# Reading a nanobody interface with a proteinase inhibitor

The starting design is a 119-residue nanobody (VHH): QVQLQESGGGLVQSGGSLRLSCAASRNILSLRSTGWYRQAPGNQRELVASITRDGSPVYVDSVKGRFTISRDIAENTVYLQMNSLNPEDTAVYYCKGTERTSFALIDYWGKGTQVTVSS

Its target is proteinase inhibitor I13, of the potato inhibitor I family, from Corchorus, possibly a single domain of it: MSSYQDGGKSSCQETVVEKEETVKENRDFDDGKKRSWPELKGENVEIAKATILKERPDVYVVVLPEGAPWTMDYRSNRVRLAVNEKDQVVNVPVIG

A model of the two together, with the target as the first chain:
């Protein structure tokens, strides 16, 4: 019987084209879901949190002081805000 | 650690007014912000109004022109004046205080006070 390649994860075809087609046909990859809030940079943090949660109730918001270190992990349902001493958001909020 | 105690809730007819108070256990100027949230049955807790340490208020759109957040620094108390109340304002109202450290923002919550607006 065929011995199978152990590194099946090394499929040489990244299938970028299939990702494109999949995105067109599969809403689970969020063609219509907002993932970034550039308009909230500079906004009051409480208003920014409220806006994000109203538009995406499936995410959670983490608020950190400007300059605090961030973890290097990725979360598909997290939005992080960095805020200055005037409670203004200093980053562009994005899912990650 | 900060203790927050709300008062002033109750039953009021549509069109009426209530004033909520939130007493803090320490100087409210030691907090970066204080504010009010509300939660109706079956809903998530939502922002109503917040005031930063410098005294700048912010409001969600649904309450602008009807609600006013204010504070009395000497009494360590934050207020929410609620005018032109309607049944959609029925909720438990929570006081929130936020403390800033170099590494985190720490939220403190009161236990809540019920506001019921009858039609």

Numbering runs sequentially along each chain, without an antibody scheme. All structures and outcomes here are computed, and none is confirmed by experiment.

The nanobody sits against a target helix and nearby strands and loops. Binder residues Tyr37, Leu47, Ser50 and Lys96 surround the target's Glu46, while binder Val58 rests on target Asn44 and Ile47. Among the binder's variable loops (CDRs), CDR2 places Thr52 against target Asp87, and CDR3 extends Arg100 and Leu105 toward target Pro65.

Each mutant is compared with the parent sequence, the best design so far, and a mutation is carried forward only when stated.

## 1. S102A

Problem: What happens when S102A removes a hydroxyl from CDR3?

Solution: Predicted binding is essentially unchanged. Serine and alanine both merely graze target Pro65 and Ala68, so the hydroxyl seems to contribute little.

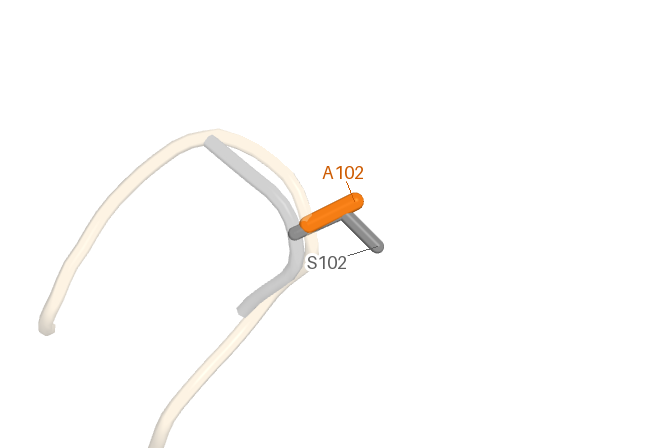
S102A is shown with the old side chain gray and the new one orange, and no target residue (blue in other close-ups) is near enough to draw. Each close-up shows one of several predicted models, with close polar atoms joined by dashes; the description keeps to bonds found in a majority of the models.

## 2. A104Y

Problem: How does A104Y, which adds an aromatic ring to CDR3, fare?

Solution: It scores level with the parent sequence. Despite its size, tyrosine only brushes target Pro65, as alanine does.

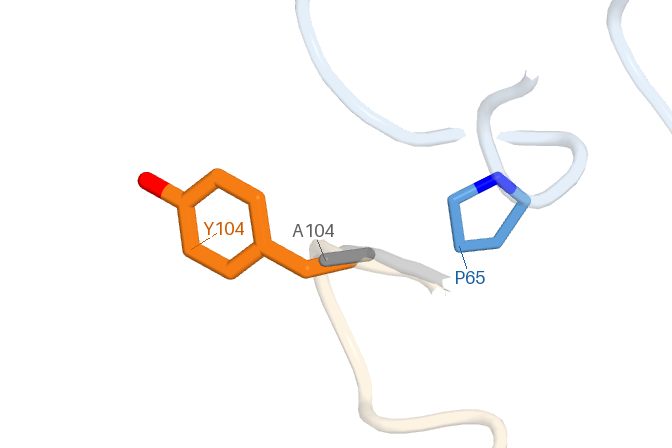
A104Y is shown beside target Pro65.

## 3. L105W

Problem: What follows when L105W enlarges a hydrophobic CDR3 side chain?

Solution: Predicted binding is weaker. Leucine lies against target Val63 and Pro65, and tryptophan also reaches Leu64 and Val83, while binder Arg100 loses its packing against target Glu85. The bulky ring may shift how CDR3 sits, so wider contact need not mean a better fit.

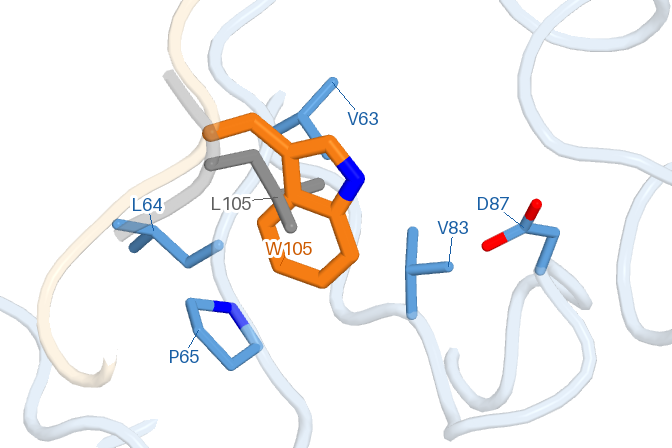
L105W is shown with target Val63, Leu64, Pro65 and Val83.

## 4. V58A

Problem: What is the effect of trimming a CDR2 side chain with V58A?

Solution: The mutant is less likely to bind, by the model. Valine rests against target Asn44 and Ile47, which alanine may be too short to cover. This is an inference, since the mutant cannot be placed reliably on the target.

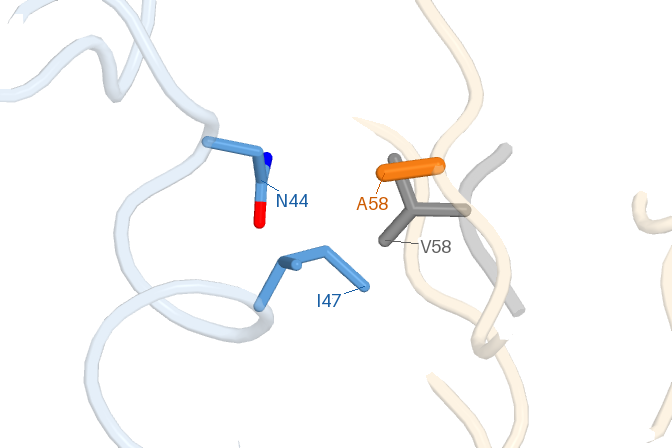
V58A is shown near target Asn44 and Ile47.

## 5. S33N

Problem: S33N puts an amide into CDR1. How does it compare?

Solution: It performs like the parent sequence in silico. Serine hardly reaches target Asp87, whereas asparagine packs against it and forms a hydrogen bond. The cost of stripping water from these polar groups may offset the new bond.

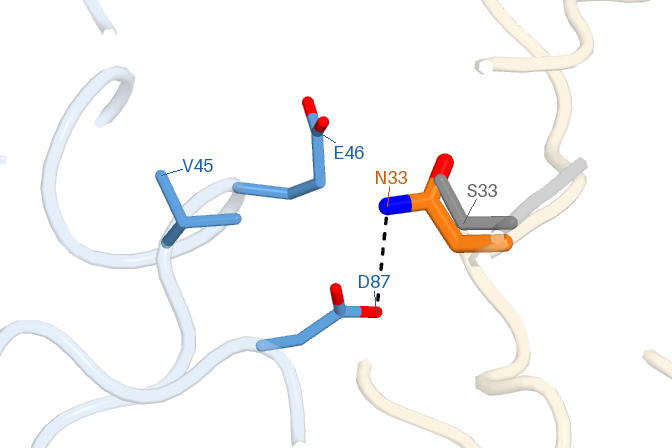
S33N is shown with target Val45, Glu46 and Asp87.

## 6. R100T

Problem: What does R100T do by replacing a long, charged CDR3 residue with a short, neutral one?

Solution: Predicted binding holds steady. Arginine lies along target Pro65, Asn84 and Glu85 and hydrogen-bonds to the backbone of Val83 and Asn84. Threonine keeps only the Pro65 contact. However, binder Arg32 now bonds to the target's Asn84 backbone and binder Arg53 forms a salt bridge with Glu85, which may compensate.

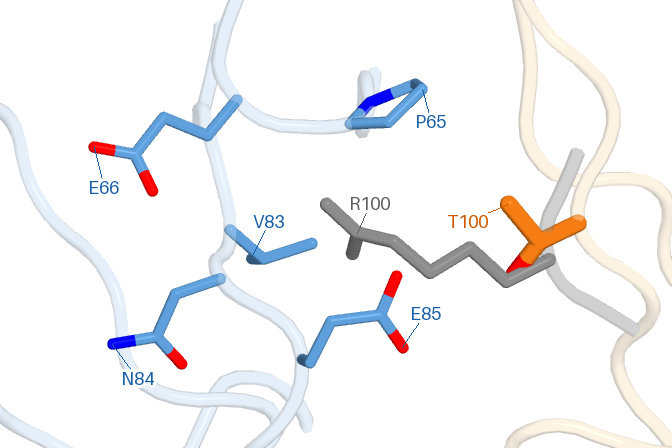
R100T is shown with target Pro65, Val83, Asn84 and Glu85.

## 7. F103S

Problem: How does the model respond when F103S removes a ring from CDR3?

Solution: The mutant scores about the same. Phenylalanine skims target Leu64, Pro65, Ala68 and Pro69, and serine skims all but Pro69. The ring apparently buries too little surface to matter.

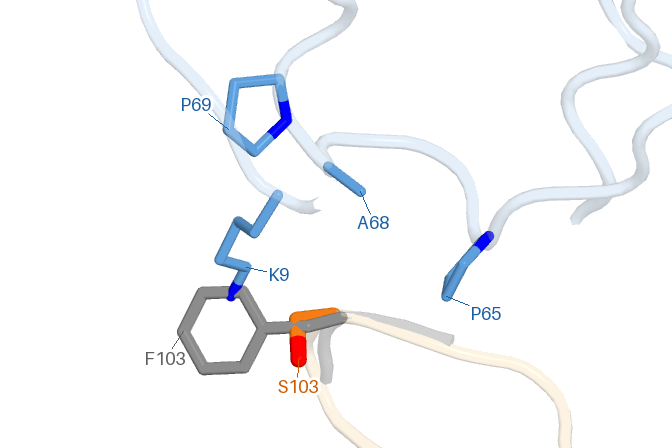
F103S is shown with target Lys9, Pro65, Ala68 and Pro69.

## 8. S102F

Problem: What comes of placing a large hydrophobic residue in CDR3 with S102F?

Solution: No clear change is predicted. Like serine, phenylalanine makes only glancing contact with target Pro65 and Ala68, suggesting that this position has no pocket to fill.

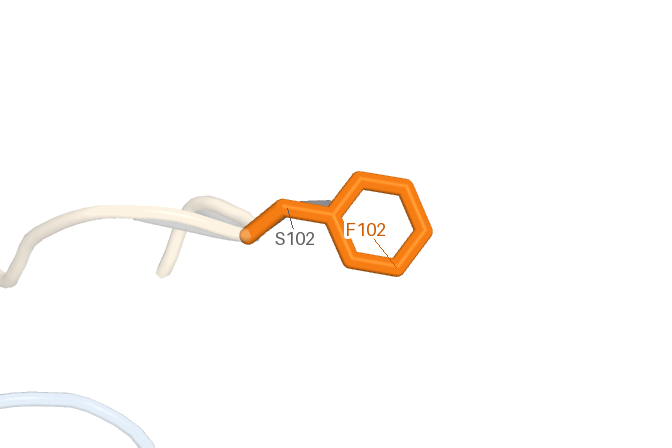
S102F is shown with no target residue close enough to draw.

## 9. R32K

Problem: R32K exchanges one positive CDR1 residue for another. What results?

Solution: By the model, binding is about as likely as before. Arginine only grazes target Glu85 and Asp87, while lysine settles against Asp87 in a salt bridge. Surface salt bridges often yield little because water competes for both charges, which may apply here.

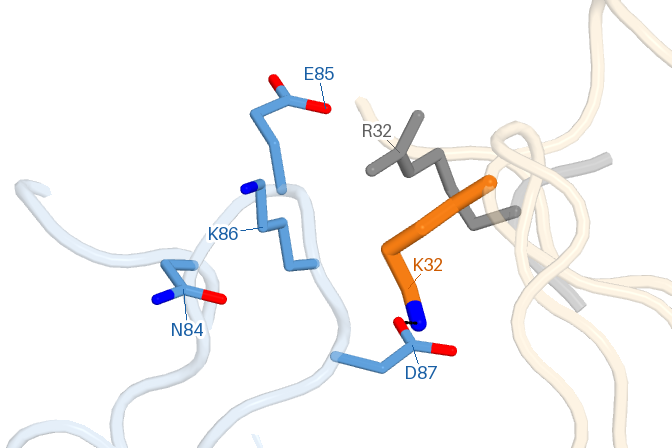
R32K is shown beside target Asn84, Glu85, Lys86 and Asp87.

## 10. L105V

Problem: How does shortening the CDR3 leucine with L105V turn out?

Solution: The mutant matches the parent sequence in silico. Valine retains the packing against target Val63 and Pro65 and adds Leu64, so a smaller residue seems sufficient for this hydrophobic strand.

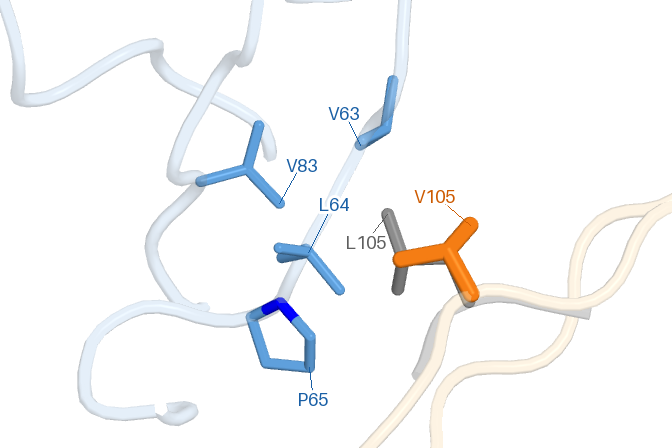
L105V is shown with target Val63, Leu64, Pro65 and Val83.

## 11. L105Q

Problem: What if L105Q makes the same position polar?

Solution: Predicted binding stays much the same. Glutamine gives up target Pro65 but still packs against Val63, adding a hydrogen bond between their backbones. Binder Arg32 gains a salt bridge to target Glu85, and binder Arg100 trades its Glu85 packing for Val83 packing and a salt bridge to Asp87. Losing that Glu85 contact is therefore unlikely, by itself, to explain the tryptophan result.

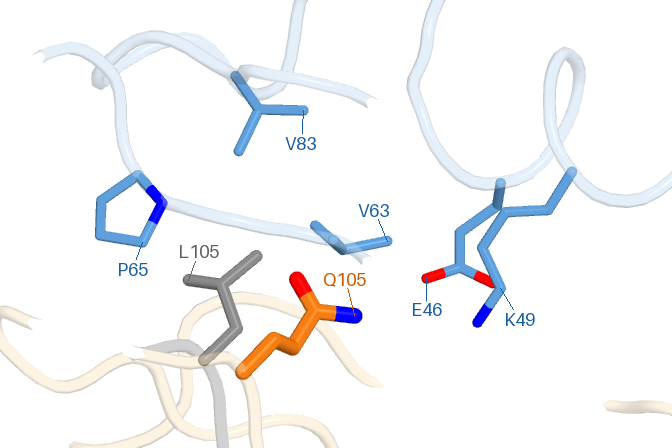
L105Q is shown with target Glu46, Lys49, Val63, Pro65 and Val83.

## 12. K96R

Problem: K96R keeps a positive charge at the base of CDR3 but alters its shape. How does it fare?

Solution: The mutation is predicted to impair binding. Lysine forms a salt bridge with target Glu46 while lying near the like-charged target Lys49. Arginine's broader head may fit poorly there, although the model offers no dependable pose to check.

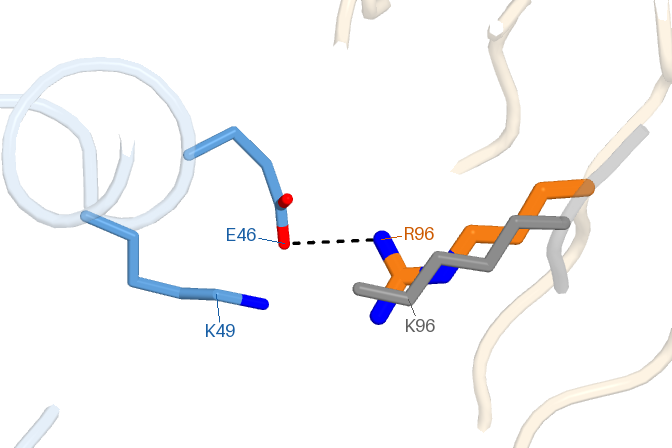
K96R is shown with target Glu46 and Lys49.

## 13. A104R

Problem: What does adding a positive charge to CDR3 with A104R do?

Solution: It leaves predicted binding about where it was. Arginine, like alanine, scarcely meets target Pro65. Elsewhere, binder Arg32 gains a hydrogen bond to the target's Asn84 backbone, with no evident benefit.

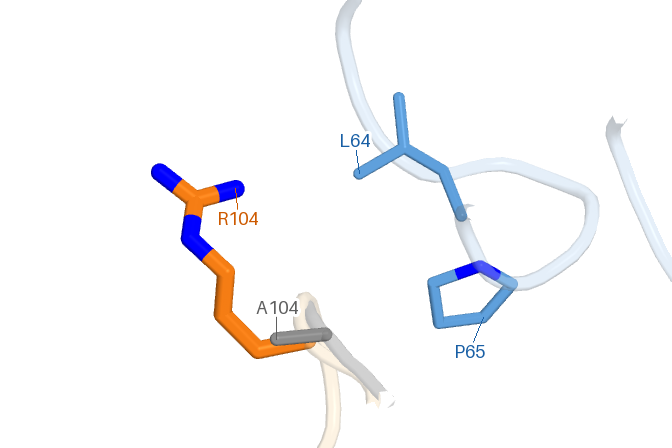
A104R is shown beside target Leu64 and Pro65.

## 14. V58Y

Problem: How does V58Y, which brings an aromatic ring into CDR2, compare?

Solution: It underperforms in silico. Valine's fit against target Asn44 and Ile47 gives way to an uncertain pose. Since alanine also scores below valine, the site plausibly needs an intermediate size.

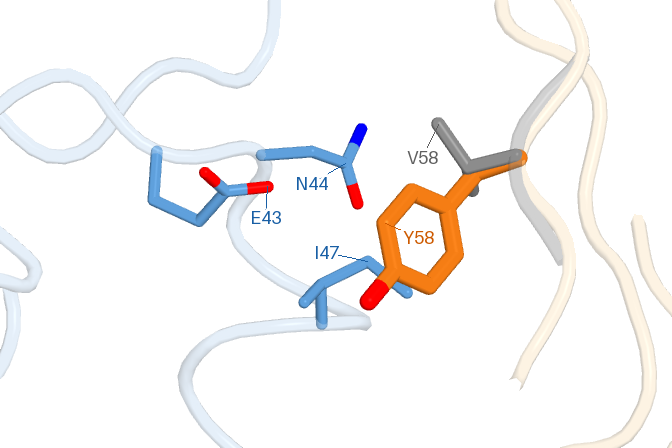
V58Y is laid onto the pose of the parent sequence, with target Glu43, Asn44 and Ile47.

## 15. R32Q

Problem: What happens when R32Q replaces a CDR1 charge with a neutral amide?

Solution: Predicted binding is far stronger, and this mutant becomes the parent sequence. Where arginine only brushes target Glu85 and Asp87, glutamine packs against both and hydrogen-bonds to Asp87 and the Asn84 backbone. Binder Leu105 loses its packing against target Pro65.

Neither lysine's salt bridge nor arginine's occasional backbone bond brings such a gain. The likely advantage is a shorter side chain that engages the loop's backbone and side chains together.

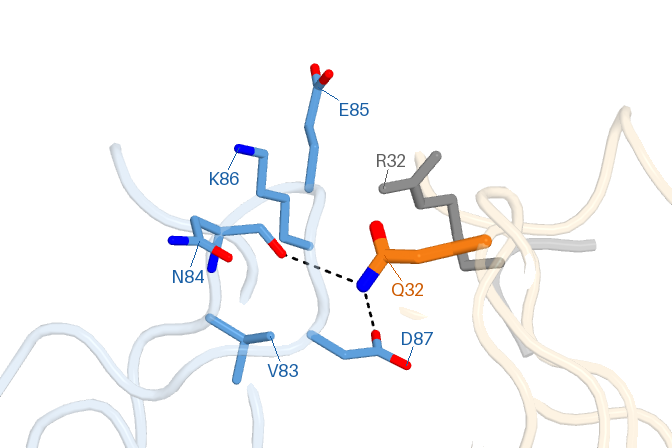
R32Q is shown with target Val83, Asn84, Glu85, Lys86 and Asp87.

## 16. F103L

Problem: With R32Q in place, what does the CDR3 mutation F103L do?

Solution: It scores on a par with the parent sequence. Phenylalanine lightly touches target Leu64, Pro65 and Ala68, and leucine adds only a faint contact with Pro69. The position again appears peripheral.

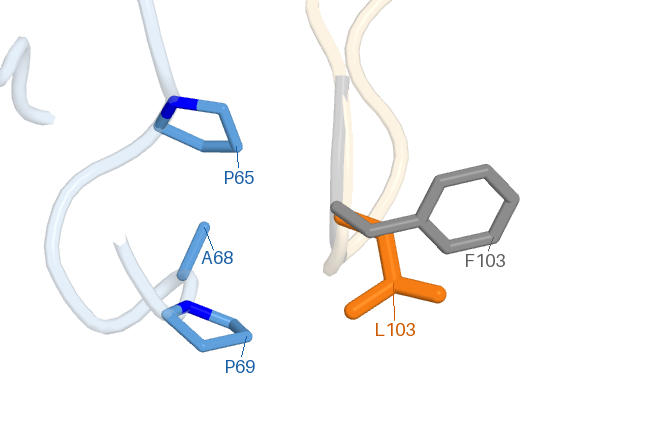
F103L is shown with target Pro65, Ala68 and Pro69.

## 17. T101V

Problem: T101V swaps a CDR3 hydroxyl for a methyl group. What is the outcome?

Solution: The model sees no real difference. Either residue just grazes target Pro65, and although binder Phe103 now packs against target Ala68, that seems to add little.

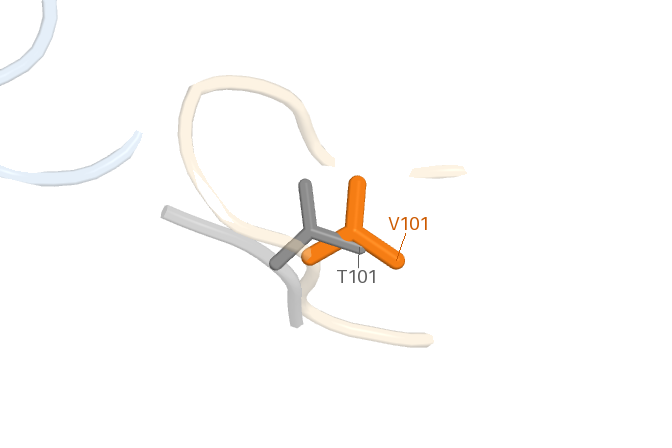
T101V is shown with no target residue near enough to draw.

## 18. T52S

Problem: What follows when T52S removes a methyl group from CDR2?

Solution: The mutant scores above the parent sequence, and the mutation is kept. Threonine packs against target Asp87, whereas serine hydrogen-bonds to it. Losing the methyl may free the hydroxyl to face the carboxylate. Geometry probably matters, since S33N bonds to the same target residue without a gain.

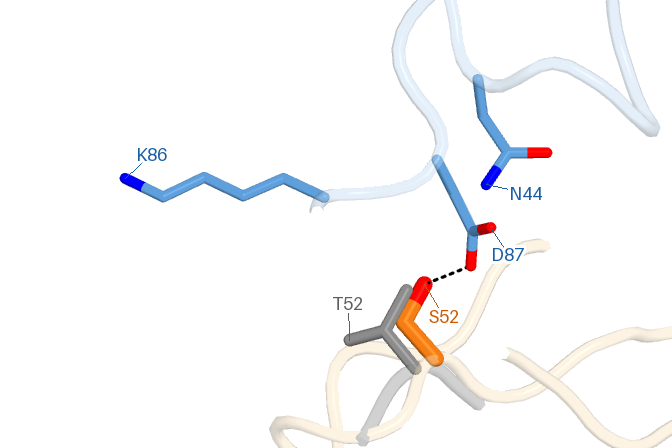
T52S is shown with target Asn44, Lys86 and Asp87.

## The resulting design

The best design overall is R32Q+T52S, which has a confidently modelled interface and far outperforms the start in silico: QVQLQESGGGLVQSGGSLRLSCAASRNILSLQSTGWYRQAPGNQRELVASISRDGSPVYVDSVKGRFTISRDIAENTVYLQMNSLNPEDTAVYYCKGTERTSFALIDYWGKGTQVTVSS

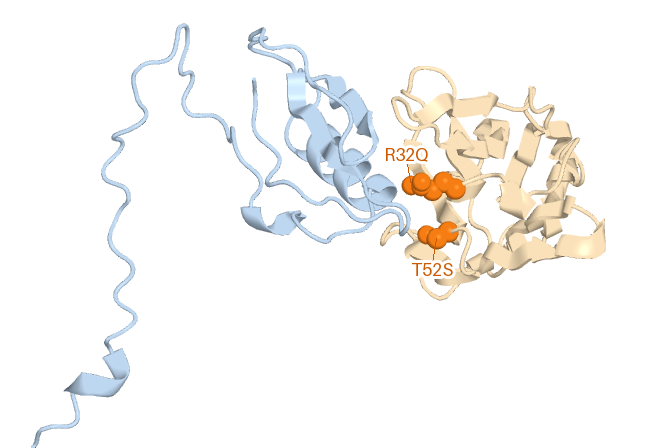
The whole final complex is shown with the target pale blue, the binder pale orange, and the binder's Gln32 and Ser52 side chains as orange spheres.

## What this target wants from a binder

At the target's acidic loop, Asn84 to Asp87, the predictions favor well-placed, neutral hydrogen-bond donors: glutamine at binder position 32 and serine at 52. Positive charge at 32 is less effective, even when it forms a salt bridge.

At the helix, they favor keeping binder Lys96 paired with target Glu46, and binder Val58 against target Ile47 and nearby Asn44. The binder's Tyr37 hydrogen-bonds to that same glutamate, and its Leu47 and Ser50 pack there, though these positions are untested.

Along the target strand at Val63, binder position 105 accepts leucine, valine or glutamine. Binder Arg100 makes broad contact, yet threonine can replace it in the starting design, and the mutations at 101 to 104 make little difference. The predictions argue against tryptophan at 105, arginine at 96, and either alanine or tyrosine at 58.